Scientist: The target is a DUF6950 family protein from an unclassified Rhizobium: MILEEFLEAHHRFRFGGIGGNDCMTFAAAWVKEATGVDVIAHLRGSYSDAVGADIVIQRHGGLIAITDNLLSAHGFQRTRKPCDGDVGIVRIPADLAFGGEAVKEIAAVRWGPLWCGLTPKGGVVRKRMEWVAAWRIAA

The starting nanobody, numbered sequentially, is: QVQLAESGGGLVQPGGSLRLSCSASGGYFRAYNMGWYRQAPGKQRELVASIGGIFSRETNYADSVKGRFTISRDNVEKRVYLEMNNLKPEDTAVYYCNAKDDDDNYWGQGTQVTVSS

This is the structural model for those sequences.
């Protein structure tokens, strides 16, 4: 499946990624479509709400750490030059994603100059996001 | 940065039809929610119709145009259309093409639509 087809598909938001995806499982779903490897298979359905997601994330040392553990375990390595289909951790205003005025980190997929992520408020596509970590997915 | 250009406006009799076209250049066209707004003299600009970008599949219409107007987009040619049928004098306005995402909001120069006998 090519990246644009994946992005255009229906993406229902569901914490835990059963019958839908959250921001973390959305990025992992793309990796599975692109490579055949489901890097988050063991965590799907292990949480079902925001509190549960936060517990899993913090148990692994935060969003960057859990993402790095999941991806590096399958040989996906960090990059400083993200390109189409790469996974990154980006900062977004919380009012775009979750309500409120804070800035939040989410996992996202690179598409040209844009980052694409899935949030409880729906999909976000932004060019003016600070990305703080990225991993090469497609070689 | 996106540049938008409208065409297809004009003078038409009540009950008539027009098709507005908006061409887009620059940027990642499929990323934008596209829309048509209109502004009559002395009134505020109002949403007429919108169509979602890559993550959204929704179309939305103002109540005053439902069943008469249809928005569509061509992602290959980077165009947005507004099919306007059964036009009424109340539809007389300058119509503006709009492209927006979570970062930016772009407008065309507008095209005049006049519905008059």
């Amino acid at each position: 499946m090519i990246l644009e087809e994946f992005l255009e598909a229906h993406h229902r938001f569901r914490f835990g990624g059963i019958g839908g995806n959250d921001c973390m499982t959305f990025a992992a779903a793309w990796v599975k479509e692109a490579t055949g490897v489901d890097v988050i298979a063991h965590l799907r359905g292990s949480y079902s709400d925001a509190v549960g997601a936060d517990i899993v994330i913090q148990r692994h040392g935060g969003l960057i750490a859990i993402t790095d553990n999941l991806l590096s375990a399958h040989g996906f390595q960090r990059t400083r030059k993200p390109c189409d289909g790469d996974v990154g951790i980006v900062r977004i205003p919380a009012d775009l994603a979750f309500g409120g005025e804070a800035v939040k980190e989410i996992a996202a997929v690179r598409w040209g100059p844009l980052w694409c992520g899935l949030t409880p408020k729906g999909g976000v596509v932004r060019k003016r996001m600070e990305w703080v970590a990225a991993w090469r997915i497609a070689a | 940065q996106v540049q938008l250009a409208e065409s297809g406006g004009g003078l038409v009799q009540p009950g008539g039809s027009l098709r507005l076209s908006c061409s887009a250049s620059g940027g990642y066209f499929r990323a934008y929610n596209m829309g048509w707004y209109r502004q009559a003299p002395g009134k505020q600009r109002e949403l007429v119709a919108s169509i979602g970008g890559i993550f959204s599949r929704e179309t939305n219409y103002a109540d005053s145009v439902k069943g008469r107007f249809t928005i569509s987009r061509d992602n290959v040619e980077k165009r947005v259309y507004l099919e306007m049928n059964n036009l009424k004098p109340e539809d007389t306005a300058v119509y503006y093409c709009n492209a927006k995402d979570d970062d930016d909001n772009y407008w065309g120069q507008g095209t005049q639509v006049t519905v008059s006998s």

All structures and binding outcomes here come from computed models of the complex, not from measurements.

What does the binder mutation p.Tyr106Asp do in CDR3?

Colleague: It is predicted to destabilize the complex. Tyr106 only grazes target Lys127, yet with aspartate the binder cannot be placed reliably. So faint a contact doesn't explain the loss.

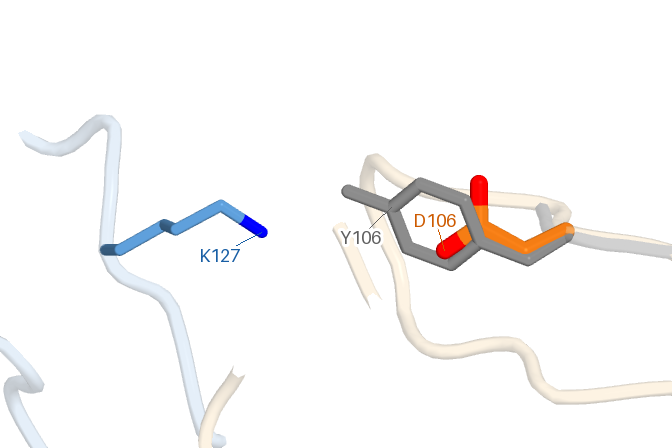
Binder p.Tyr106Asp is overlaid on the earlier pose near target Lys127, with the old side chain gray, the new one orange and the target blue. Throughout, dashed lines are the polar contacts of just the one model drawn; only those that persist from model to model count as bonds in the text.

Scientist: And p.Tyr106Gly?

Colleague: That is also expected to hurt. Removing the side chain beside target Lys127 leaves the binding mode uncertain. Perhaps the aromatic ring supports the shape of CDR3, which would fit both replacements.

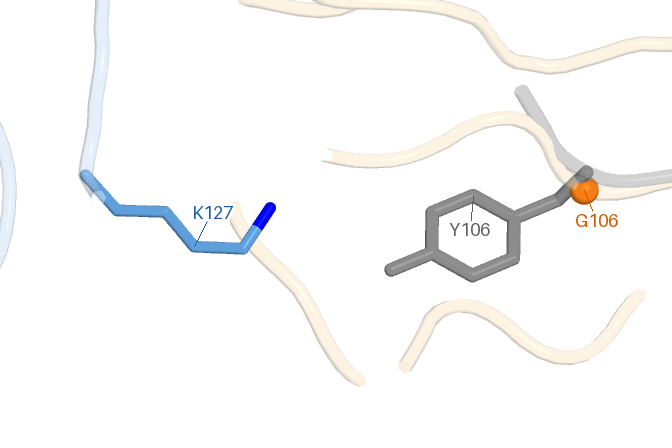
Binder p.Tyr106Gly is overlaid on the earlier pose near target Lys127.

Scientist: What about p.Tyr28Ala and p.Ala31Arg in CDR1, with p.Asp101Asn in CDR3?

Colleague: This variant is a poorer predicted binder. Originally, Tyr28 lies against target Trp111, Gly112, Pro113 and Leu114, Ala31 meets target Trp111, and Asp101 brushes target Val125 and Lys127. No dependable arrangement emerges afterward. Losing the ring or crowding Trp111 could be responsible.

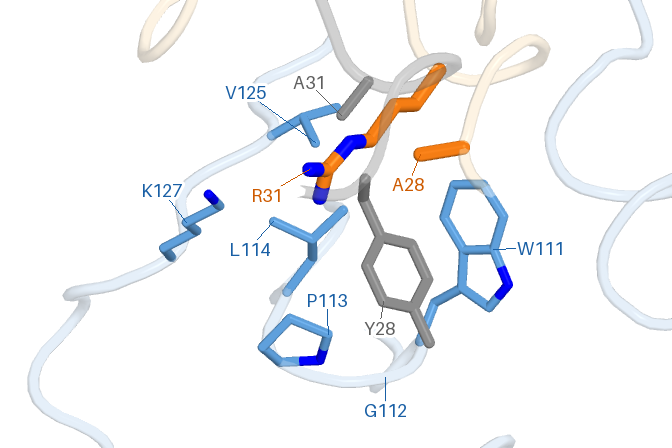
Binder p.Ala31Arg and p.Tyr28Ala appear with target Trp111 through Leu114.

Scientist: How does p.Asp104Tyr fare alongside p.Tyr106Asp?

Colleague: Predicted binding is weaker. Asp104 in CDR3 forms salt bridges with target Lys127 and Arg128, which neutral tyrosine cannot reproduce. The new contacts are uncertain, though, and p.Tyr106Asp is already unfavorable alone.

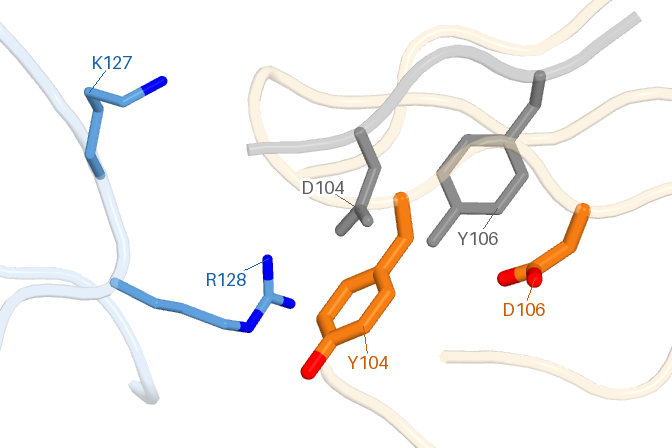
Binder p.Asp104Tyr and p.Tyr106Asp appear with target Lys127 and Arg128.

Scientist: Suppose we combine p.Arg30Thr, p.Asp102Phe and p.Tyr106His.

Colleague: Predicted binding is essentially unchanged, so the starting design remains the current lead. In CDR1, Thr30 trades arginine's salt bridges with target Glu4 and Glu8 for contact with both and a hydrogen bond to Glu4. In CDR3, Phe102 keeps aspartate's contact with target Arg126 and adds Leu96 and Val124, while binder His106 has no lasting partner. Gains and losses may cancel.

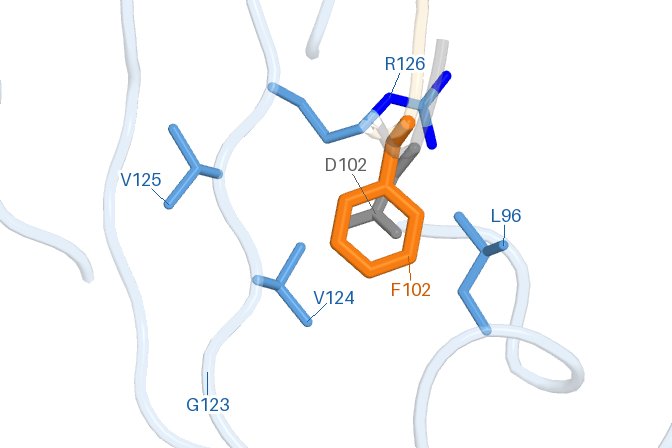
Binder p.Asp102Phe is shown with target Leu96, Val124 and Arg126.

Scientist: What about p.Arg30Leu, p.Ser56Asn and p.Asp102Gln?

Colleague: Together they are predicted to boost binding, and all three enter the current lead. Leu30 gives up the salt bridges but rests against target Glu4, Glu8 and Trp111. Where Asp102 simply met target Arg126, Gln102 also contacts target Val124 and Val125 and hydrogen-bonds to the backbone of Gly123 and Val125. Its longer, neutral amide can donate hydrogen bonds, which may suit this strand. Binder position 56, in CDR2, has no consistent contact before or after. No single mutation can take the credit.

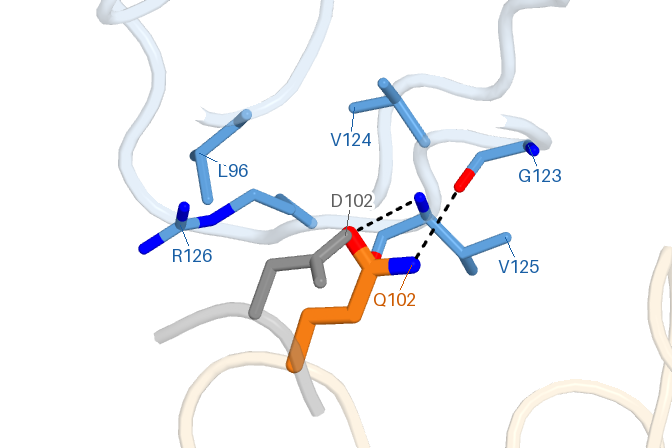
Binder p.Asp102Gln is shown with target Gly123 through Arg126.

Scientist: Does p.Arg57Lys in CDR2 matter?

Colleague: It leaves predicted binding about level, so Arg57 stays. Both residues hydrogen-bond to the backbone of target Glu8, suggesting that either long, positive donor serves.

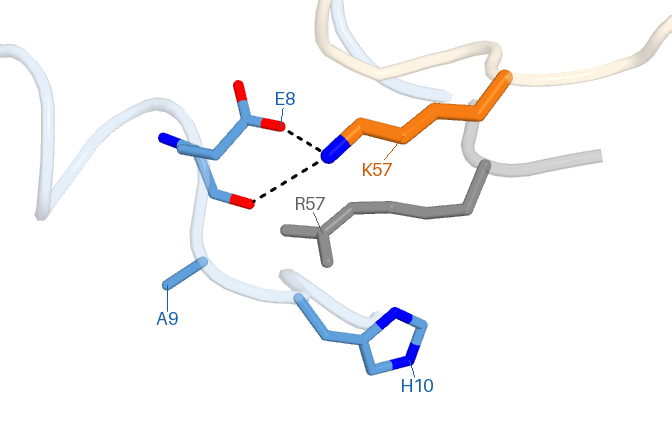
Binder p.Arg57Lys appears beside target Glu8, Ala9 and His10.

Scientist: And p.Leu30Phe with p.Phe55Trp?

Colleague: The pair is predicted to diminish binding. In the current lead, Leu30 touches target Glu4, Glu8 and Trp111, while Phe55 in CDR2 nestles among target His11, Phe26, Leu118, Gly123 and Val125. The variant has no trustworthy placement, possibly because one or both larger side chains don't fit.

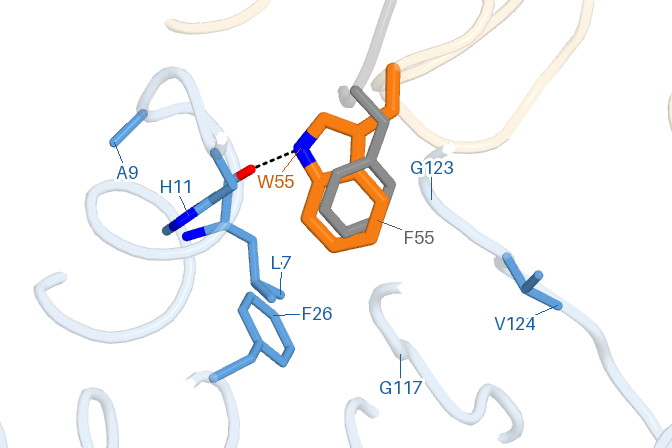
Binder p.Phe55Trp appears with target His11, Phe26 and Gly123.

Scientist: What happens with p.Phe55Leu alone?

Colleague: It is predicted to stabilize the complex and joins the current lead. Leu55 retains target His11, Phe26 and Val125, exchanges Leu118 for Cys116, and forms a backbone-to-backbone hydrogen bond with target Gly123. Binder Asn56 now bonds to that glycine's backbone too. A smaller hydrophobic side chain seems to let the loop settle more snugly.

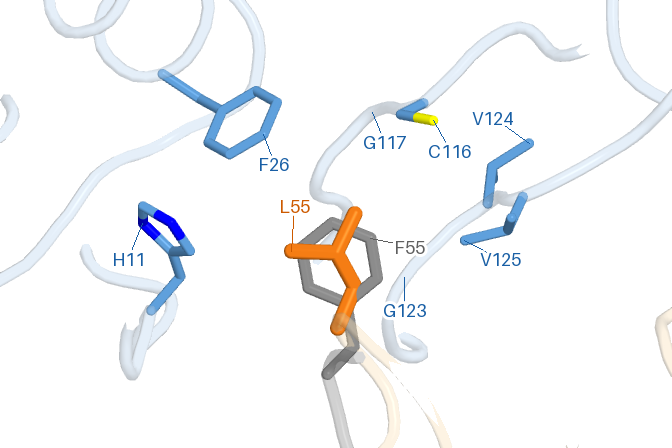
Binder p.Phe55Leu is shown among target His11, Phe26, Cys116 and Gly123.

Scientist: How about p.Tyr28Gln with p.Asp103Glu?

Colleague: That variant has weaker predicted binding. Of tyrosine's target partners, Gln28 keeps only Trp111. In CDR3, Asp103 forms salt bridges with target Arg126 and Arg128 and bonds to the backbone of Lys127, whereas Glu103 retains just the Arg128 bridge. Either the missing ring or the longer acid could be costly.

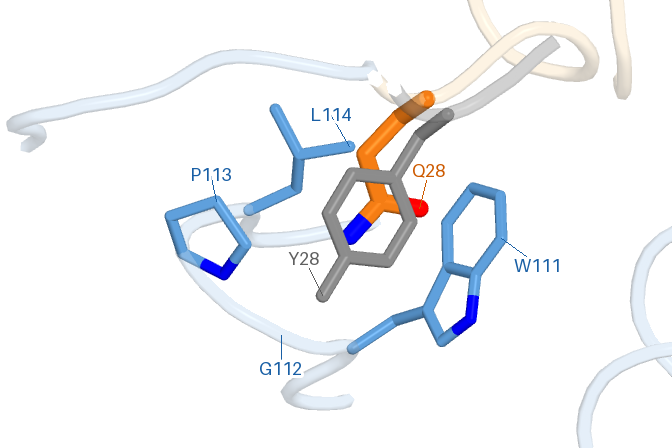
Binder p.Tyr28Gln is shown with target Trp111 through Leu114.

Scientist: What do p.Leu30Ile and p.Leu55Ile do together?

Colleague: They make a far poorer predicted binder. Ile30 keeps target Glu4 and Trp111 but loses Glu8. The backbone bond from binder position 55 switches from target Gly123 to Leu7, and binder Asn56 and Arg57 lose their hydrogen bonds. Isoleucine branches nearer the backbone and may shift CDR2, although neither mutation is isolated.

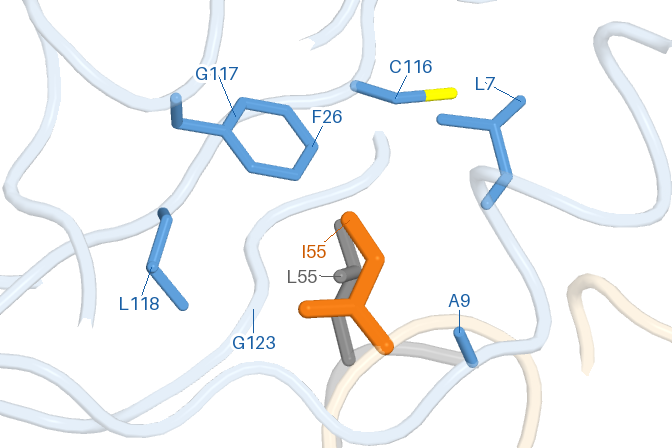
Binder p.Leu55Ile appears with target Leu7, Phe26, Cys116 and Gly123.

Scientist: And p.Ile54Phe, next door in CDR2?

Colleague: It is expected to hurt badly. Ile54 sits against target Leu7, Trp111 and Val125. Phenylalanine leaves Trp111 and reaches target Cys116, Gly123 and Val124, while binder Leu55 loses its Cys116 contact and its bond to Gly123. The ring appears to intrude on its neighbor's space.

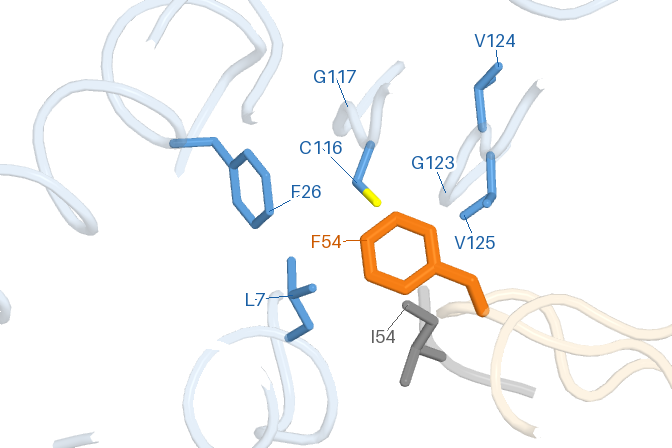
Binder p.Ile54Phe appears with target Leu7, Cys116, Gly123 and Val125.

Scientist: What does p.Leu55Lys do?

Colleague: Predicted binding is much weaker, and no reliable pose emerges. Leucine occupies a largely nonpolar site involving target Phe26, Cys116 and Val125, where burying a charge is probably expensive.

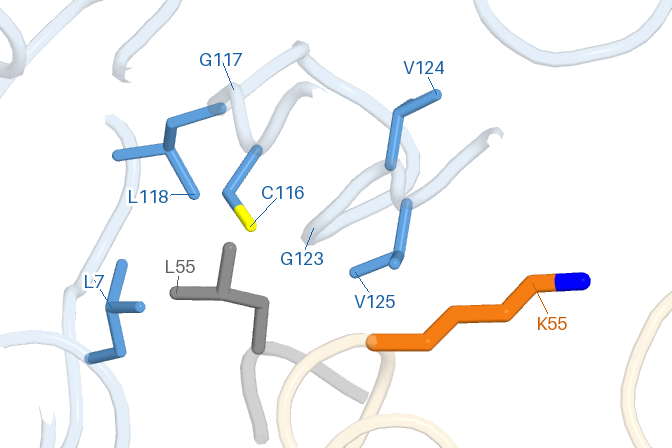
Binder p.Leu55Lys is shown with target Cys116, Gly123 and Val125.

Scientist: How does p.Ile54Leu fare?

Colleague: It is predicted to diminish binding. Leu54 keeps target Leu7 and Trp111 but exchanges Val125 for Glu8, and binder Gln102 loses its bond to target Val125. As with phenylalanine, hydrophobicity alone seems insufficient without isoleucine's shape.

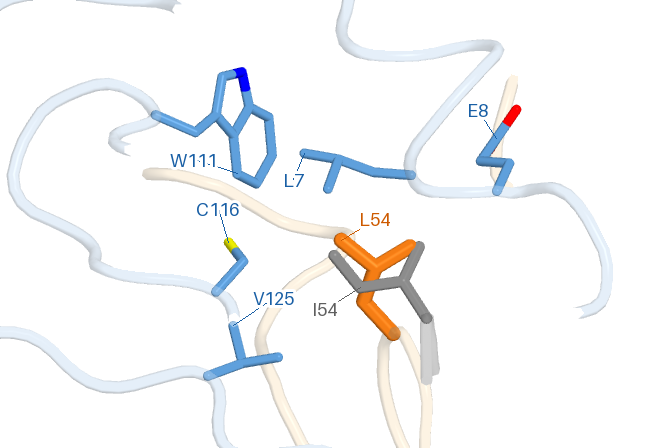
Binder p.Ile54Leu is shown with target Leu7, Glu8, Trp111 and Val125.

Scientist: What about pairing p.Tyr28Gln with p.Arg57Tyr?

Colleague: This is predicted to destabilize the complex. Gln28 again holds target Trp111 but loses Gly112, Pro113 and Leu114. Tyr57 leans on target Glu8 without arginine's backbone hydrogen bond. Either loss could contribute.

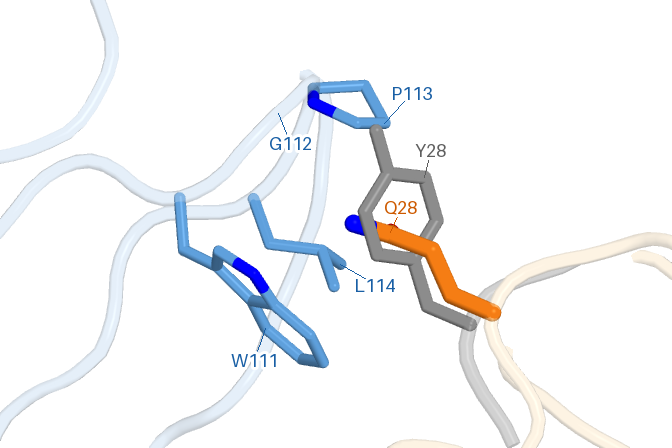
Binder p.Tyr28Gln appears beside target Trp111, Gly112, Pro113 and Leu114.

Scientist: And p.Leu30Ile with p.Asp101Leu?

Colleague: Predicted binding is much stronger, and both enter the current lead. Ile30 again keeps target Glu4 and Trp111 while losing Glu8. Leu101 gives up the salt bridge that Asp101 now makes with target Lys127, and only skims target Leu114 and Val125. Binder Gln102 moves its hydrogen bond from the backbone of target Val125 to that of Lys127. Removing a charge beside nonpolar residues may help, but these contacts don't explain so large a gain, and neither mutation is tested alone.

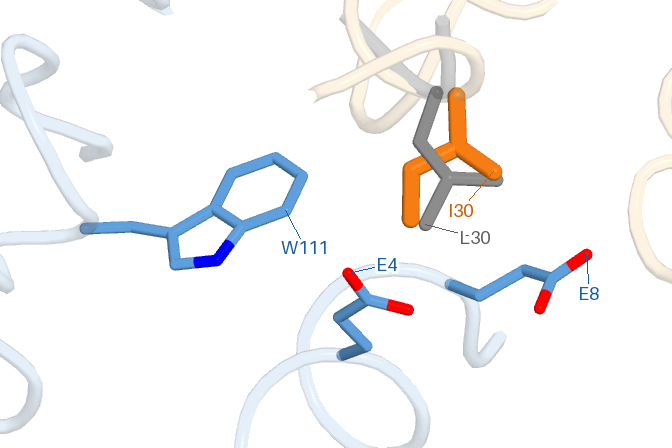
Binder p.Leu30Ile appears with target Glu4, Glu8 and Trp111.

Scientist: Which design is best overall?

Colleague: That variant, a far better predicted binder than the start, with a confidently modelled interface. Relative to the start, it carries p.Arg30Ile, p.Phe55Leu, p.Ser56Asn, p.Asp101Leu and p.Asp102Gln: QVQLAESGGGLVQPGGSLRLSCSASGGYFIAYNMGWYRQAPGKQRELVASIGGILNRETNYADSVKGRFTISRDNVEKRVYLEMNNLKPEDTAVYYCNAKLQDDNYWGQGTQVTVSS

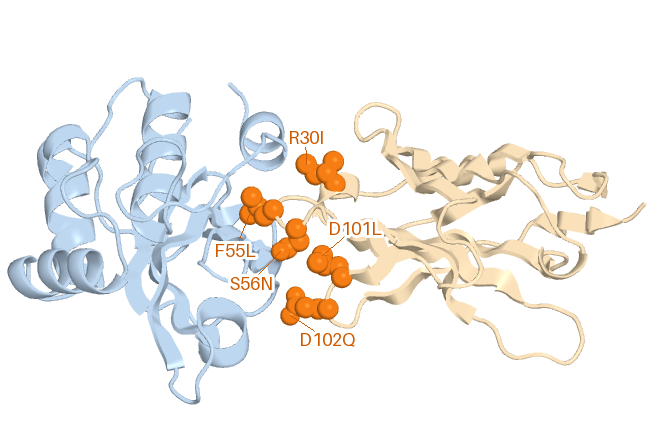
The whole final complex shows the target in pale blue and the binder in pale orange, with side chains that differ from the start as orange spheres.

Scientist: So what does this target want from a binder?

Colleague: The predictions favor precisely shaped aliphatic side chains in CDR2: Ile54 against target Leu7, Trp111 and Val125, and Leu55 against target His11, Phe26 and Cys116. Around them, they favor hydrogen bonds to the target's backbone, from Asn56, from arginine or lysine at 57, and from Gln102.

In CDR1, the preferred design lays aromatic Tyr28 across target Trp111 through Leu114, with Ile30 nearby. In CDR3, it has nonpolar Leu101, while acidic Asp103 and Asp104 pair with target Arg128 and Lys127, respectively. Those preferences, like Asn56 and Gln102, rest on combined mutations and are less certain.

The predictions argue against lysine at binder position 55, phenylalanine or leucine at 54, and aspartate or glycine in place of Tyr106. More tentatively, they discourage tryptophan or isoleucine at 55 and removing the ring at 28.